Researcher: How does a small helical binder cover a surface that mixes greasy side chains, charged groups and exposed backbone? That is the problem on our target, an NADH:ubiquinone oxidoreductase 30kDa subunit domain-containing protein from Chloroflexota.

The target sequence is: MAEQEENQEPASPPAESSETPAAAAHAEPNPPADPLEALTPAGRELLDDFLDVLKEFDPQAGALDDIPQVSIDKKHTLDACRLMKDDPRVGAQMLLCLSCVDYTEYFQMVYVLQSLRPERTLVLRTDIPYSDATIPSVTSVWRAADWYEREAHDLFGVSFDGHPDLSPLLLYEGFEGYPGRKEFPFNEYQEF

The starting 64-residue minibinder is: MSDDLASLIREYFRLRRLLQFYLEVSDPGDPVIQEIIIYLKIILHELAREIREASEEEYRRRHQ

Structure prediction before any mutation:
Amino acid sequence: MAEQEENQEPASPPAESSETPAAAAHAEPNPPADPLEALTPAGRELLDDFLDVLKEFDPQAGALDDIPQVSIDKKHTLDACRLMKDDPRVGAQMLLCLSCVDYTEYFQMVYVLQSLRPERTLVLRTDIPYSDATIPSVTSVWRAADWYEREAHDLFGVSFDGHPDLSPLLLYEGFEGYPGRKEFPFNEYQEF
Amino acid sequence: MSDDLASLIREYFRLRRLLQFYLEVSDPGDPVIQEIIIYLKIILHELAREIREASEEEYRRRHQ
């Protein structure tokens, strides 16, 4: 069972009428019990290729709408990314975004990738324990990762092995704490 | 942390979450969604520059 069967954002307060609260995180539509059922035939074919390309890394299947997703152990991140870019069955030519999500006891790195022929989106996910907040850098695969890895390092404190320069991107050097973490005392005064 | 820096960082995270939302639940072929993603990336880069400047100003205040 994939770690991300459900949207991991905090559930929004449900609105049981057409007047849904705009400020709350919305829950995805109540999906079928199996998120893979949302995939079109083309999406399922891409997922099957994705899984096969990564088969030696014990990949776990997932989907969000018609977007195939795969989860792997963080130690395989660099090798998996190389395969995803180089193997034409996946052909992930572009890294559209790399995000770090704090789930309180672990981080999840989310790699949003795009193939160019045909143009399709796919997602790689991996969890990083708080106790070992390090992961291989993928800047050698996509230079676009440079900015996002520095962002995650600066705001969350995740280290990226092999990154050429993790100097601070947003915050001054020696800044105390990580504003991306849930426990950060970000706001001493309540805002509504 | 100064109120200015805190406000900028909160806005950065708000827009960052919005960007992730469009990347994960949007129709990848919809040109309106693609333009929103582009604008969000541009705004986030500009906001990151403002955060960097505010952060450096706070550093200078601490070391006067």

Modeller: It has to bury nonpolar surface while giving polar groups partners to replace water. All structures and outcomes here are computed, not measured. Each candidate is built on the template, the best design so far, and compared with it.

Researcher: What does R16Y do, in the binder's first helix?

Modeller: Predicted binding is much weaker. R16 forms a salt bridge with target E151, lies against Y148, and hydrogen-bonds to S99 and the L98 backbone. The tyrosine candidate cannot be placed reliably, plausibly because a neutral ring cannot sustain that network.

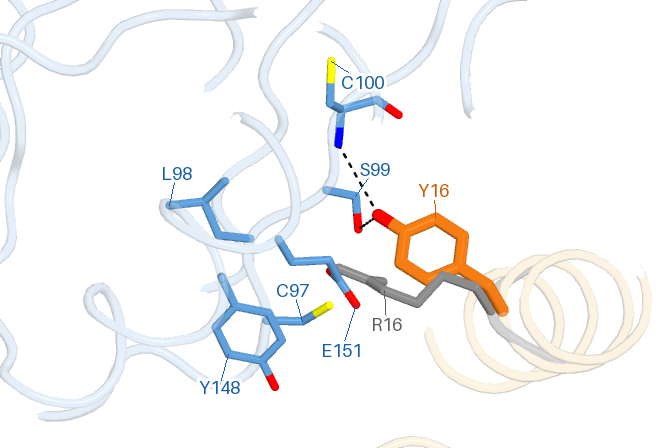
R16Y is shown with the old side chain gray, the new one orange, and target residues including L98, S99, Y148 and E151 blue. Only one of the repeated predictions is pictured each time, with dashes for its possible hydrogen bonds; some don't hold up in repeat predictions, and the text doesn't count them.

Researcher: And L23A, further along that helix?

Modeller: The modelled interface improves greatly, and this becomes the template. Alanine keeps contact with target L96 but gives up C97, and binder F13 loses target F156. Meanwhile, binder P28 gains target Q114, E119 and R120. The smaller side chain may let the neighbouring loop settle closer.

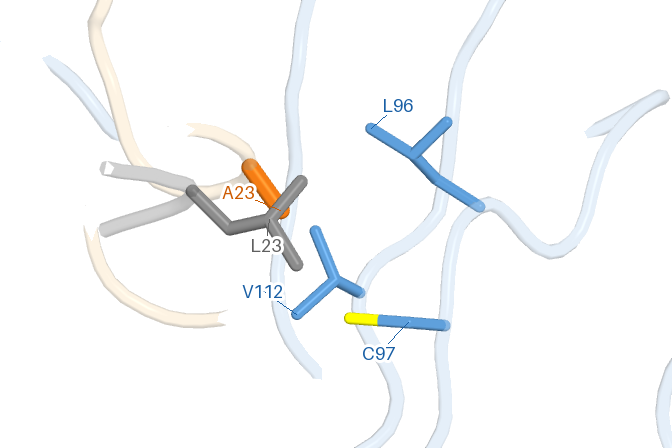
L23A is shown with target L96, C97 and V112.

Researcher: What about L19V, one turn back?

Modeller: It underperforms in silico, so leucine stays. L19 rests against target C97, which valine only grazes. The shorter reach may explain the decline, despite some contacts gained elsewhere.

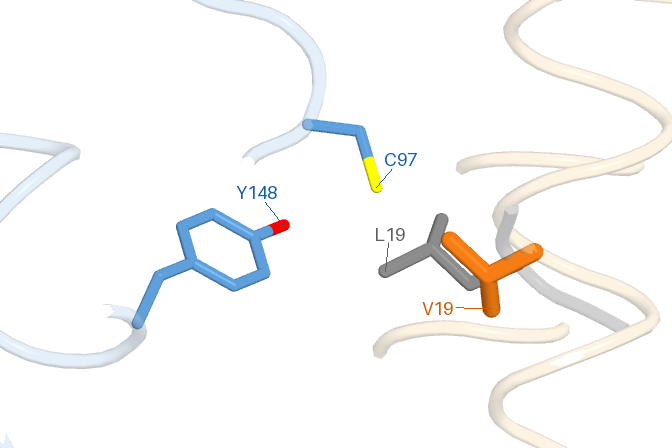
L19V appears beside target C97 and Y148.

Researcher: How does R16M fare?

Modeller: Computed binding goes down sharply, with no dependable bound arrangement. Methionine is long and flexible but, like tyrosine, has no positive charge for target E151. That suggests arginine's charged, hydrogen-bonding tip matters.

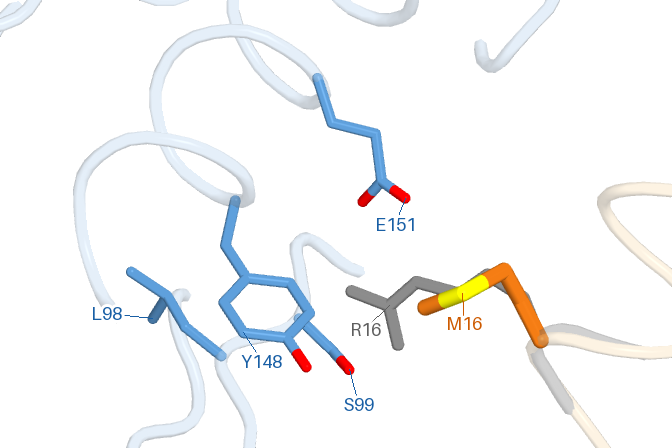
R16M is overlaid on the template complex near target L98, S99, Y148 and E151.

Researcher: And Y12F, also in the first helix?

Modeller: That candidate is far inferior by the score. Y12 contacts target L170 and E151 and hydrogen-bonds to the latter. Phenylalanine lacks only the hydroxyl, so the bond probably matters, though this complex is too uncertain to show new contacts.

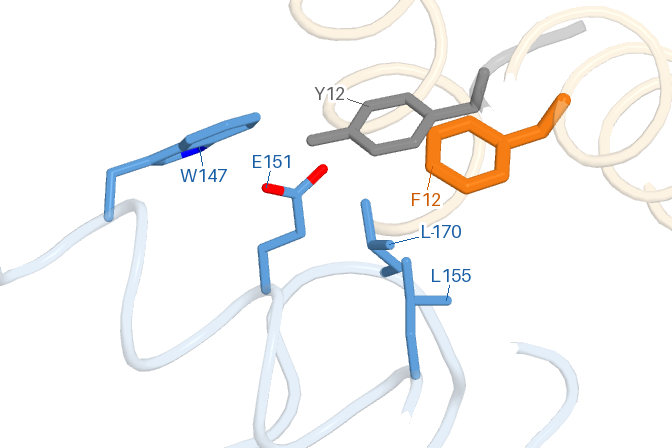
Y12F is drawn with target W147, E151, L155 and L170.

Researcher: What happens when F13Y adds a hydroxyl next door?

Modeller: The modelled interface deteriorates badly. F13 nestles against target L155, P179 and G180, whereas tyrosine merely brushes F156. This largely nonpolar patch seems unable to accommodate the extra polar group.

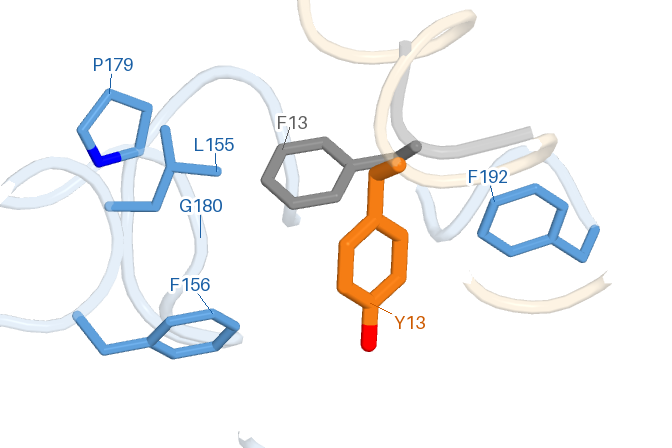
F13Y is shown with target L155, F156, P179 and G180.

Researcher: In the second helix, what does R52Y do?

Modeller: It underperforms heavily in silico. R52 hydrogen-bonds to the backbone of target P168 and lies against L170, with which it also shares a backbone-to-backbone bond. No trustworthy placement emerges for the tyrosine candidate; a stiff ring may follow this loop poorly.

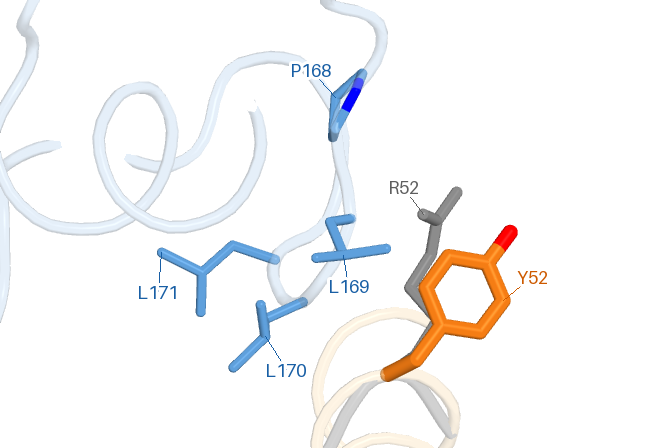
R52Y is overlaid on the template complex beside target P168 through L171.

Researcher: And F13Y+R16T together?

Modeller: Predicted binding is far weaker, and the binder's position is unresolved. The pair alters both the ring against target L155 and the charge facing E151. F13Y is already damaging alone, so threonine's share cannot be separated.

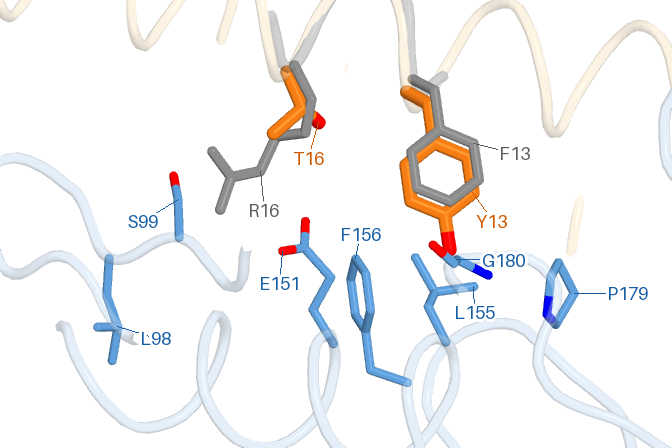
F13Y+R16T is overlaid on the template complex near target S99, E151, L155 and P179.

Researcher: What about D27Q, in the loop between the helices?

Modeller: Computed binding goes up, and the mutation joins the template. D27 has no steady partner, while glutamine hydrogen-bonds to the backbones of target D66 and T121. Its longer reach and ability to donate hydrogen bonds probably help. Binder A23 also gains target V112, and binder Q20 trades its hydrogen bond with target S99 for simple contact.

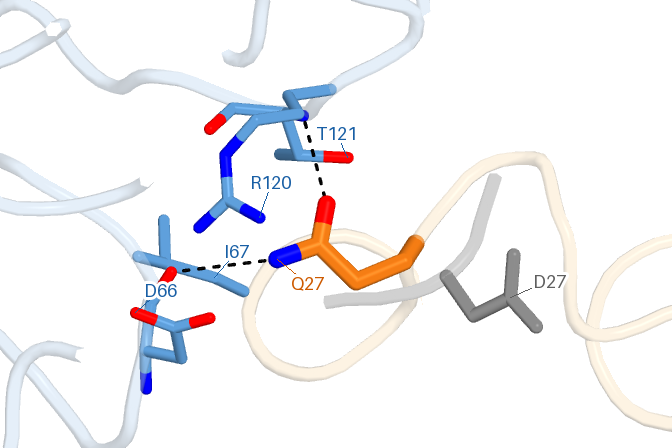
D27Q appears with target D66, I67, R120 and T121.

Researcher: How does M1L fare at the binder's amino terminus?

Modeller: By the score, it is markedly inferior. M1 touches target F175, F184 and F186; leucine loses F186, and binder Q27 loses its bond to target D66. Flexible methionine may fit among the rings better, but these small changes hardly explain so large a drop.

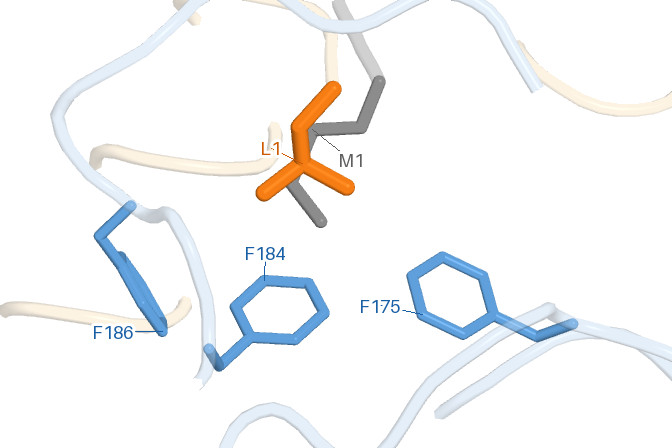
M1L is drawn with target F175, F184 and F186.

Researcher: And L5V, early in the first helix?

Modeller: Computed binding goes down steeply, leaving no reliable complex. L5 only skims target F175, so its contacts do not explain this. Valine's lower preference for helices could contribute.

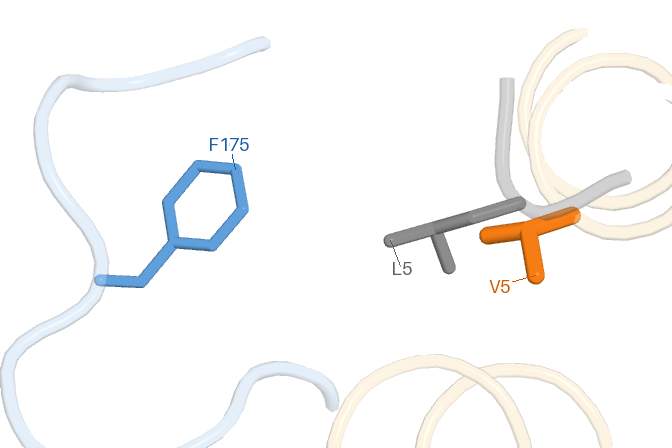
L5V is overlaid on the template complex beside target F175.

Researcher: What does R52F give?

Modeller: Much weaker predicted binding, with no convincing placement. In this template, R52 hydrogen-bonds to the backbone of target L169, which a phenylalanine side chain cannot do. Taken with tyrosine, this suggests the loop prefers a flexible donor to a ring.

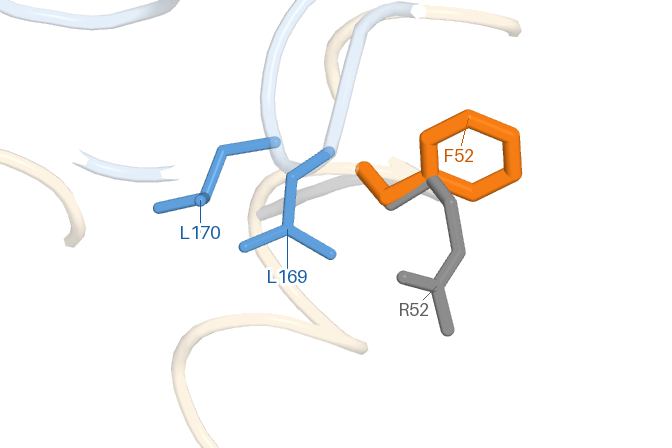
R52F is overlaid on the template complex near target L169 and L170.

Researcher: What about P28R, in the connecting loop?

Modeller: The modelled interface deteriorates severely. Proline sits against target Q114, E119 and R120, while arginine finds no lasting partner. Binder Q27 also loses both backbone bonds, and binder I37 leaves target L96. Proline's rigidity may hold the loop in shape.

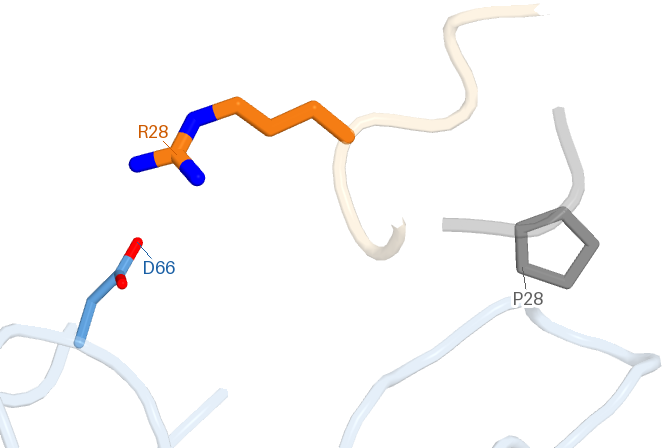
P28R is shown near target D66, with the old binder overlaid on the new complex.

Researcher: And I9L+Q34M, one mutation in each helix?

Modeller: The pair outperforms the template in silico and is carried forward. L9 keeps isoleucine's contacts with target P179 and F186. M34 settles against target Q114, which glutamine scarcely reaches, and binder S26 gains a hydrogen bond to Q114 too. Contacts with target F175 and F156 are lost. Closer packing around Q114 may help, but neither mutation can be credited alone.

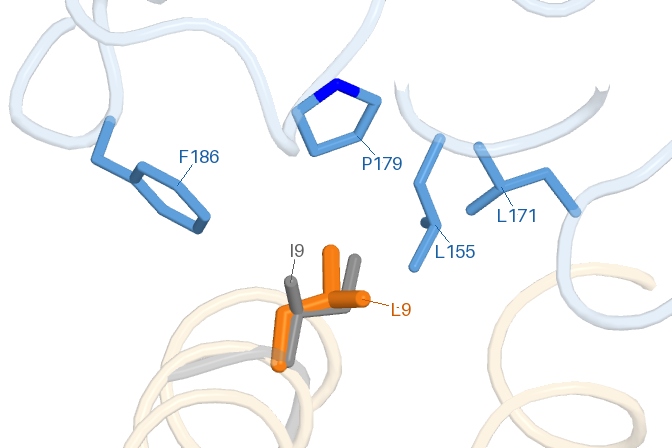
I9L is shown with target L155, L171, P179 and F186.

Researcher: How does A23H+R62H fare?

Modeller: It is far inferior by the score, so the template stays. H23 still touches target L96, C97 and V112, but the binder's loop loses the S26 bonds to target Q114 and T121, and its P28 contact with Q114. Near the second helix's end, H62 loses arginine's faint contacts with target Y172 and F192. Bulk at position 23 may displace the loop, consistent with L23A, though the two effects are not separated.

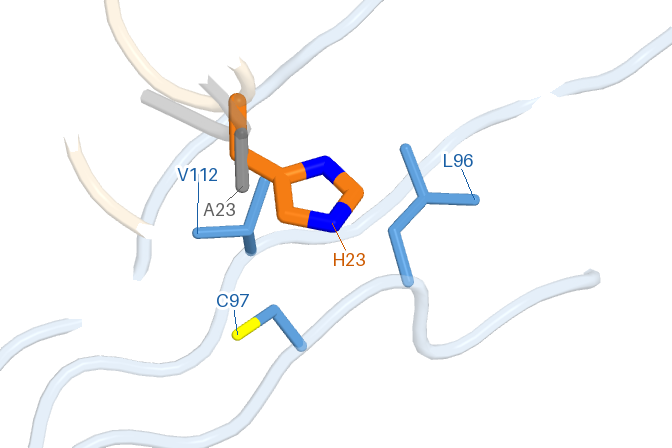
A23H appears with target L96, C97 and V112.

Researcher: Which design is best overall?

Modeller: The one carrying I9L+L23A+D27Q+Q34M. Its predicted binding is much stronger than the starting design's, and its interface is modelled with confidence.

Its sequence is: MSDDLASLLREYFRLRRLLQFYAEVSQPGDPVIMEIIIYLKIILHELAREIREASEEEYRRRHQ

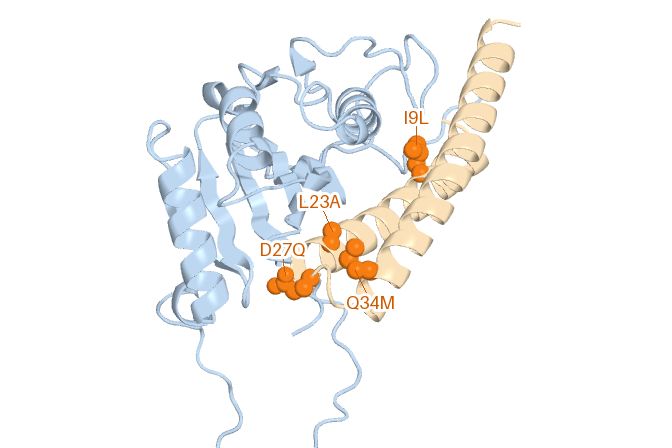
The whole final complex shows the target pale blue, the binder pale orange, and side chains that differ from the start as orange spheres.

Researcher: What does this target want from a binder?

Modeller: The predictions favor a polar centre with nonpolar packing around it. On the binder, that means R16's charge and Y12's hydroxyl facing target E151, F13 against target L155 and P179, and leucines at 9 and 19. They also favor small A23, hydrogen-bonding Q27 and rigid P28 around the connecting loop, with M34 against target Q114 and R52 donating to the backbone of target P168 and L169. They disfavor uncharged replacements at binder position 16, removing the hydroxyl at 12, adding one at 13, rings at 52, valine at 5 or 19, leucine at 1, arginine at 28, and probably bulk at 23.